# Designing a minibinder for a pentapeptide repeat protein

A methionine on one of the target's helices lies at the heart of this site, offering a flexible, nonpolar surface next to an exposed strand edge. The target is a pentapeptide repeat-containing protein from Trueperella pyogenes, and the binder has 64 residues.

Target: MMTNAEKIQEWRNTHPAERITAEILRGVLNLDTLRGADLRGANLWDANLWDADLQGANLWHADLRNADLQNADLRHAELRHANLRDANLRGANLLNRNSGCILQIVGLYEYATCLTPTPGGWQLHIGCWHGTVASLRKLAAQDDGWPEAKGKEILRRRPLLYAIADMCDTHITNHQGLIEQLAKKWGTK

Starting binder: MDDLKIIVQFGNKLLTFDYDDENKTLKVKKYDLDKDTLIEEVDYSDVDYKEFVKIYKKFYPEIV

Backbone model:
Amino acid sequence: MMTNAEKIQEWRNTHPAERITAEILRGVLNLDTLRGADLRGANLWDANLWDADLQGANLWHADLRNADLQNADLRHAELRHANLRDANLRGANLLNRNSGCILQIVGLYEYATCLTPTPGGWQLHIGCWHGTVASLRKLAAQDDGWPEAKGKEILRRRPLLYAIADMCDTHITNHQGLIEQLAKKWGTK
Amino acid sequence: MDDLKIIVQFGNKLLTFDYDDENKTLKVKKYDLDKDTLIEEVDYSDVDYKEFVKIYKKFYPEIV
Repeated sequence: MMTNAEKIQEWRNTHPAERITAEILRGVLNLDTLRGADLRGANLWDANLWDADLQGANLWHADLRNADLQNADLRHAELRHANLRDANLRGANLLNRNSGCILQIVGLYEYATCLTPTPGGWQLHIGCWHGTVASLRKLAAQDDGWPEAKGKEILRRRPLLYAIADMCDTHITNHQGLIEQLAKKWGTK
Repeated sequence: MDDLKIIVQFGNKLLTFDYDDENKTLKVKKYDLDKDTLIEEVDYSDVDYKEFVKIYKKFYPEIV
């Protein structure tokens, strides 16, 4: 009997040019909803799960690299050991202890900010910008080249970006060893 | 203008930091997620971004 991960992989093997969507997943798995879905070890690389209802879904060890999870409902989802490298979690609802130590900042003007552990390191998204905490500090030090701000707005936002960087570093320091665990499972590539 | 809100989750605990830059106030709430209860609420005044970071760092060890 095929697991859900195997059914998903079989669909992907026969549709190599298509992005998997929530509708496709429901069809492949014969589900009315993805709430509580067993997606353990699923190959969801580059999936389009924008606005998906994944509440309570089991994404343990799922491959979510480059997935679009914007505005997804991930409350009570199991994300530990998932590969979230380059995943977009902007606006996602991650309120639960199973989020894999994702730090989410809400209400930062127009920015949705998310710090996500990945096998390759800590990934930071601020609106459309992404990078590391180190690259955020480099950006904050610049007088131009900000993706969503120019001139006087850069000066007003600089102290806030440094504060965000400091808060992210605190989060990282309190989760030492997590990246090593993820890298052991997934490799760094 | 929307206020800055930080949500930090560790194990069965959730901390929220509701920062109002216009009024320079910070409200910190700590929740027990297993019991779905508010454990602690602390209000601060005269908080700029530097003081906010200091308060955030002070509360962080208590999450564990």

All structures and binding effects described here are inferred by computation, not observed in experiments.

The binder's first strand pairs with the target's strand through backbone hydrogen bonds to Gln104 and Val106. The binder's Ile6, Phe52 and Tyr56 gather around that methionine, Met167. Each mutant carries substitutions in the binder and is compared with the best design so far, initially the starting sequence.

## 1. K5W and Y49L

Predicted binding is essentially unchanged, and neither substitution is kept. On the binder's first strand, Trp5 retains the backbone bond to the target's Val106 and adds contact with Leu84. On the binder's helix, Leu49 meets the same target residues as tyrosine: Pro159, Leu160 and Ala163.

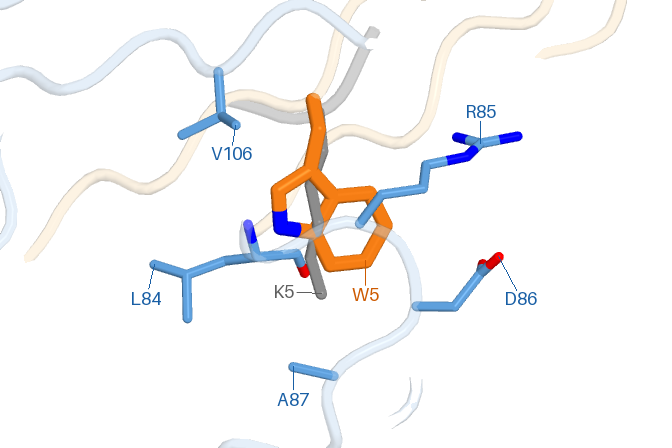
K5W near the target's Leu84 and Val106, with the old binder overlaid on the new pose (old side chain gray, new orange, target residues blue). The close-ups each come from a single predicted structure, whose polar contacts are dashed; only those that persist from model to model count as bonds in the text.

## 2. L4F

Computed binding goes down, so Leu4 stays. This strand residue rests against the target's Ile105, but the mutant cannot be placed reliably. A rigid aromatic ring may fit poorly here.

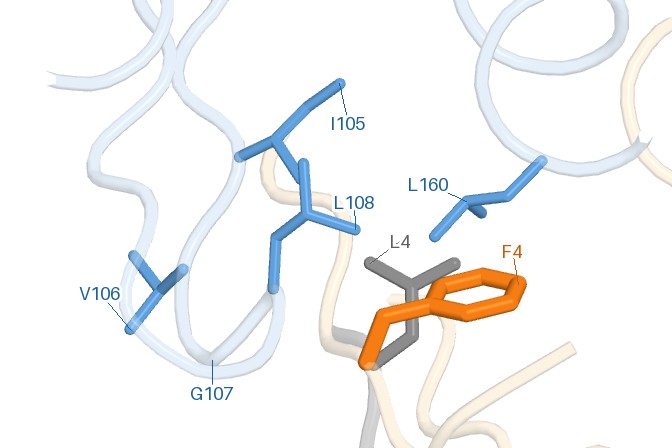
L4F overlaid on the earlier pose, near the target's Ile105, Leu108 and Leu160.

## 3. I6Y, Y49F and Y60F

The modelled interface deteriorates sharply, leaving no dependable pose, and the mutant is dropped. Tyrosine might crowd the space Ile6 fills against the target's Ile105 and Met167. Both helix substitutions remove hydroxyls, including that of Tyr60, which hydrogen-bonds to the target's His171. Their effects cannot be separated.

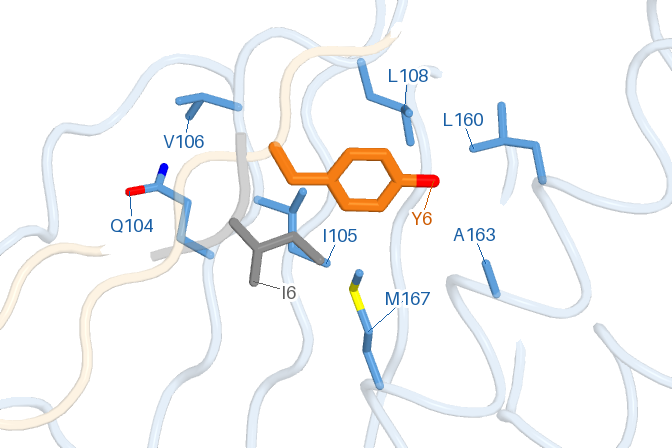
I6Y beside the target's Ile105 and Met167.

## 4. K5E

This charge reversal leaves computed binding about level and is not adopted. Glu5 loses side-chain contact with the target's Val106 but keeps the backbone bond, suggesting that the main chain matters more here than the charge.

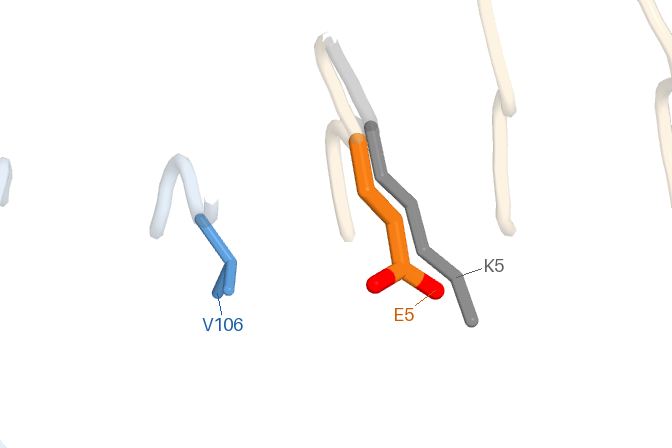
K5E beside the target's Val106.

## 5. L4Y, K5L and Y56L

The mutant is predicted to bind much worse and is discarded, its placement uncertain. Tyr4 again puts a ring where leucine met the target's Ile105. Leu56 offers less surface than the tyrosine covering the target's Met167 and Thr170. Either could contribute, as could Leu5.

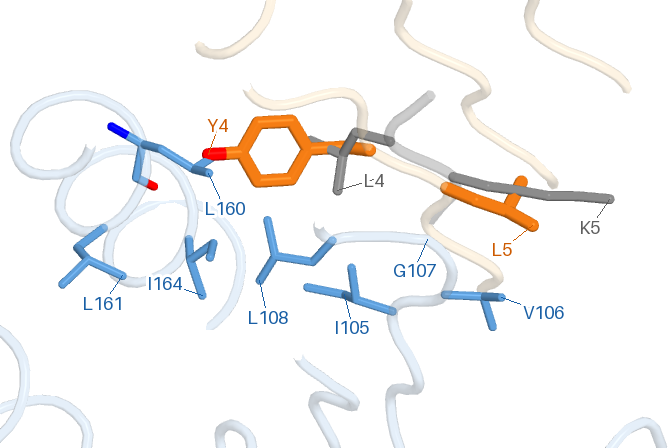
L4Y and K5L overlaid on the earlier pose, near the target's Ile105, Val106 and Leu108.

## 6. I6D

Aspartate is predicted to destabilize the complex, so Ile6 remains. No trustworthy pose emerges. Burying a carboxylate against the target's nonpolar Ile105 and Met167 would probably cost its hydration with little in return.

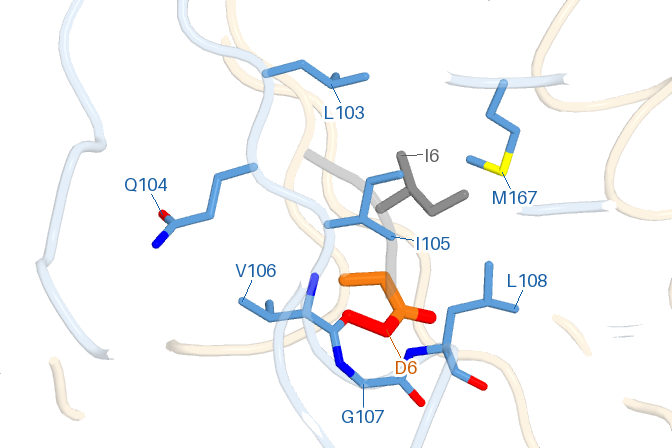
I6D near the target's Leu103, Ile105 and Met167.

## 7. Q9E and Y56F

The modelled interface improves, making this the best design so far. On the binder's strand, Gln9 hydrogen-bonded to the backbone of the target's Asn96. Glu9 instead bonds to the backbone of Asn98 and Ser99 and to the Ser99 side chain. A carboxylate plausibly suits this loop, with Arg97 alongside.

The binder's Phe56 gives up tyrosine's bond to the target's Met167 backbone but still covers Met167 and Thr170. Neither substitution can be credited alone.

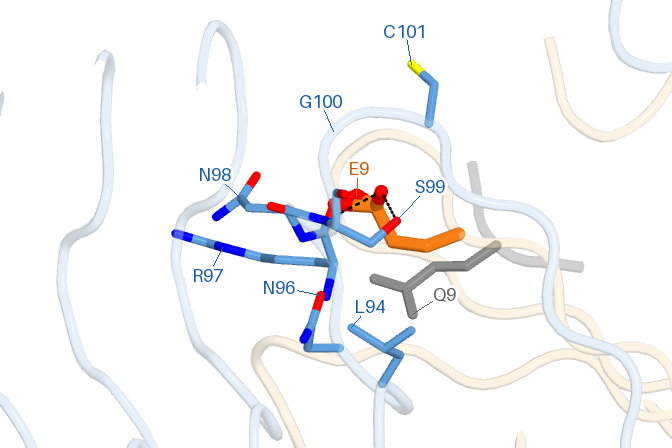
Q9E beside the target's loop, including Asn96, Arg97, Asn98 and Ser99.

## 8. I7L and Y49F

Predicted binding is reduced, and both are set aside. The binder's Leu7 still touches the target's Leu95 but lacks the backbone bond to Gln104. Phe49 keeps the target's Leu160 and Ala163 while losing Pro159. A new salt bridge from the binder's Lys57 to the target's Asp166 apparently does not compensate.

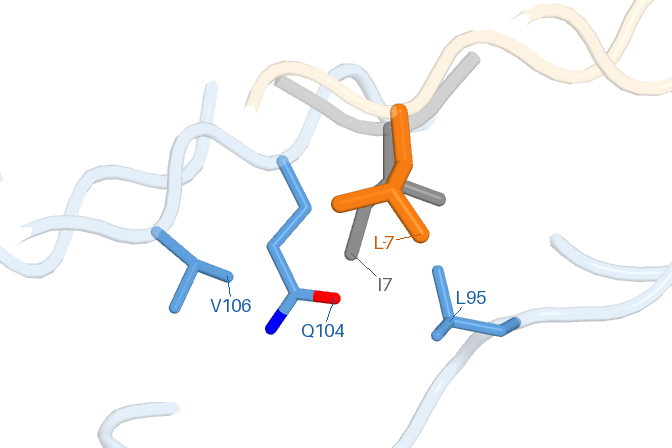
I7L near the target's Leu95, Gln104 and Val106.

## 9. K5F and F56M

Computed binding falls steeply, and the mutant is rejected without a credible pose. Since the bulkier tryptophan was tolerated at binder position 5, suspicion falls on the loss of the Phe56 ring over the target's Met167 and Thr170, though this is not isolated.

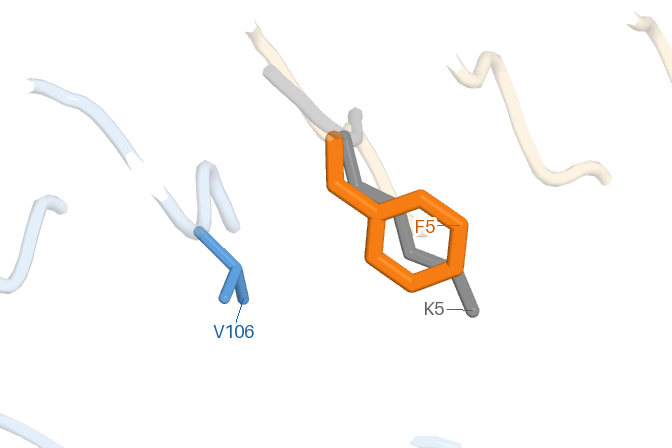
K5F overlaid on the earlier pose, beside the target's Val106.

## 10. V8D and D34T

This pair is predicted to bind worse and is not retained. Val8 lay against the target's Leu103, whereas Asp8 only grazes Gly100. In a binder loop, Thr34 loses aspartate's salt bridge to the target's Arg97. The binder shifts, forfeiting its backbone bond to Val106, perhaps because the new charge disfavors the nonpolar strand surface.

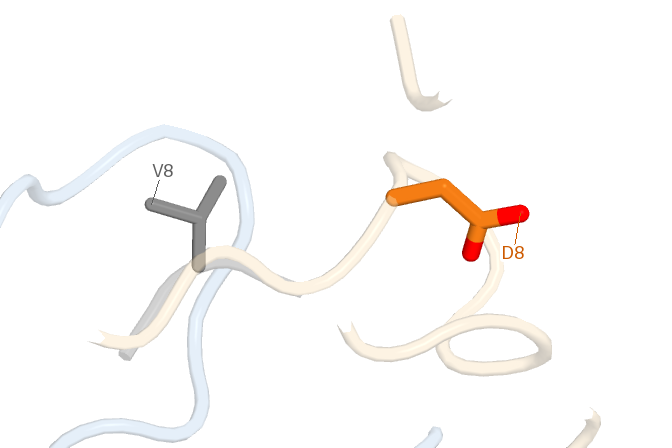
V8D with the old binder overlaid on the new pose, where no target residue is close enough to draw.

## 11. L4M

Methionine is predicted to stabilize the complex and joins Glu9 and Phe56 in the best design so far. Like the leucine it replaces, Met4 touches the target's Ile105 and Leu108, while the binder's Ile7 loses its backbone bond to Gln104. The contacts therefore do not explain the gain. A flexible chain may simply settle here more easily than leucine or a ring.

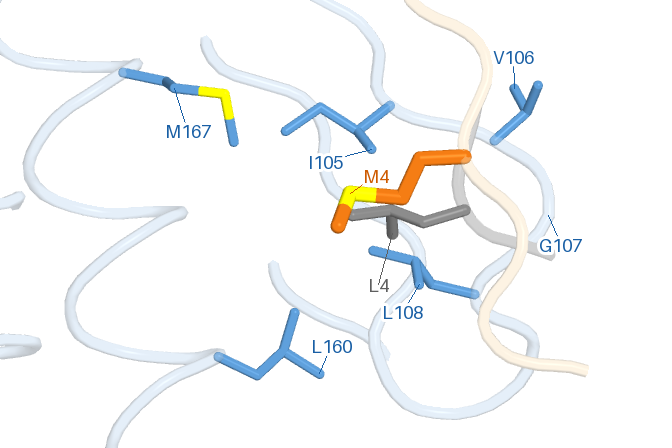
L4M near the target's Ile105, Leu108 and Leu160.

## 12. D2N and K5Y

Predicted binding is greatly reduced, so neither is carried forward. The binder's loop residue Asp2 skimmed the target's Gly107 and Leu108, while Asn2 makes no lasting contact. Tyr5 reaches the target's Leu84 and keeps its bond to Val106. However, the pose moves, separating the binder's Met4 from Leu108 and its Ile7 from Leu95. Which substitution drives this is unclear.

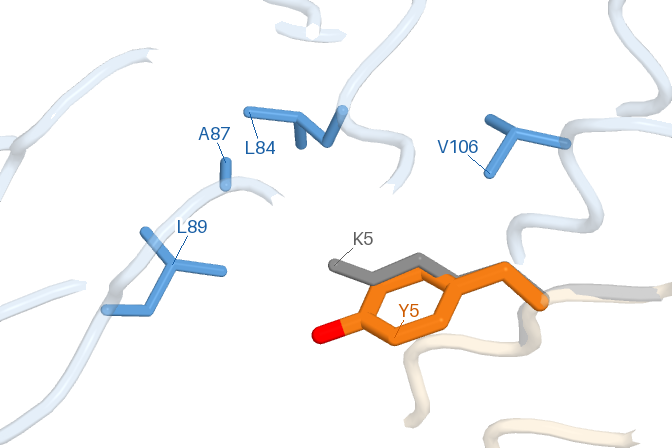
K5Y near the target's Leu84 and Val106, with the old binder overlaid on the new pose.

## 13. D3K, I7L and V53A

Computed binding goes up, and all three enter the best design so far. On the binder's strand, Lys3 remains marginal to the interface and Leu7 keeps contact with the target's Leu95. On its helix, Ala53 retains the target's Ala163 but releases Asp166. The binder's Met4 now reaches Leu160, possibly because the smaller alanine permits closer seating. The credit cannot be divided, but Leu7 is evidently acceptable in this setting.

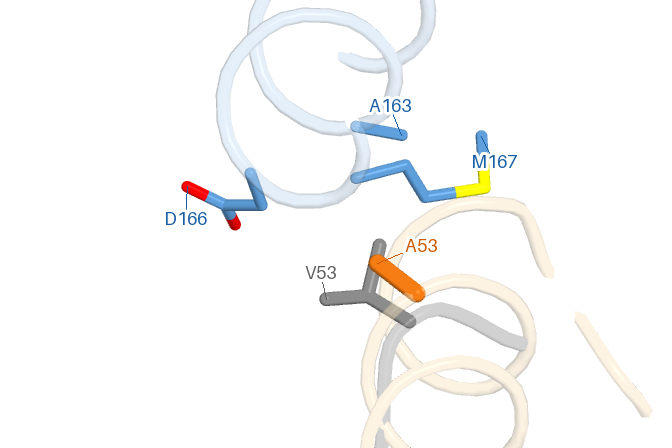
V53A facing the target's Ala163, Asp166 and Met167.

## 14. D2G and L7I

The modelled interface is about as good as before, so Asp2 and Leu7 stay. Gly2 loses a salt bridge that aspartate now makes with the target's Arg157, while the binder's Met1 gains contacts with Tyr111, Arg156 and Arg157, a possible trade. Either isomer at binder position 7 meets the target's Leu95.

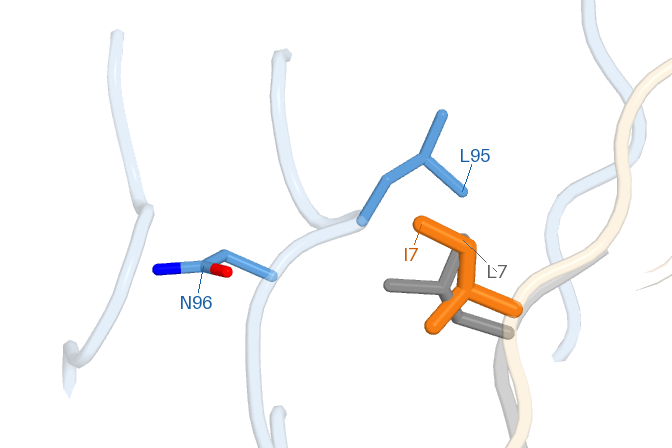
L7I near the target's Leu95 and Asn96.

## 15. L33A and P61E

The mutant is predicted to bind better, and both substitutions are kept. In the binder's loop, Ala33 only brushes the target's Arg97, against which leucine rested. On the binder's helix, Glu61 is as peripheral to the target's Asn174 as proline was. These contacts do not account for the improvement, although replacing proline could steady the helix.

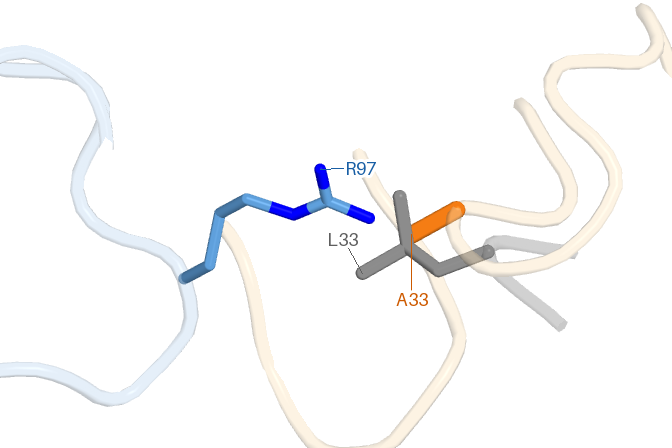
L33A beside the target's Arg97.

## What this target favors

Mutant 15 is the best overall, with a confidently modelled interface and much better predicted binding than the start. It carries D3K, L4M, I7L, Q9E, L33A, V53A, Y56F and P61E.

Final binder: MDKMKILVEFGNKLLTFDYDDENKTLKVKKYDADKDTLIEEVDYSDVDYKEFAKIFKKFYEEIV

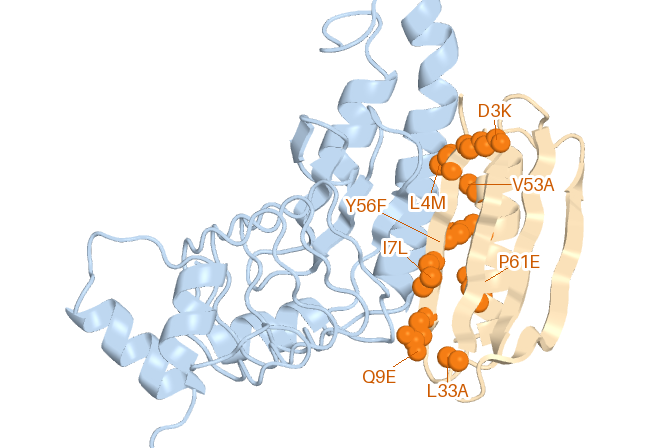
The final complex, with the target pale blue, the binder pale orange and side chains that differ from the start as orange spheres.

The predictions favor a binder strand that pairs with the target's Val106 through the backbone at position 5 and presents nonpolar, nonaromatic side chains. Met4 meets the target's Ile105, Leu108 and Leu160, Ile6 meets Ile105 and Met167, and leucine or isoleucine at 7 covers Leu95. Further along, Glu9 makes backbone hydrogen bonds and a final salt bridge to Arg97 in the target's polar loop.

On the binder's helix, the favored design places Phe52 and Phe56 against the target's Met167, a small Ala53 against Ala163, Tyr49 against Pro159 and Leu160, and Tyr60 in hydrogen bonds with His171 and His175.

Single substitutions argue against phenylalanine at binder position 4 and aspartate at 6. More tentatively, combined substitutions warn against tyrosine at 4 or 6, a charge at 8, phenylalanine at 49 and losing the ring at 56.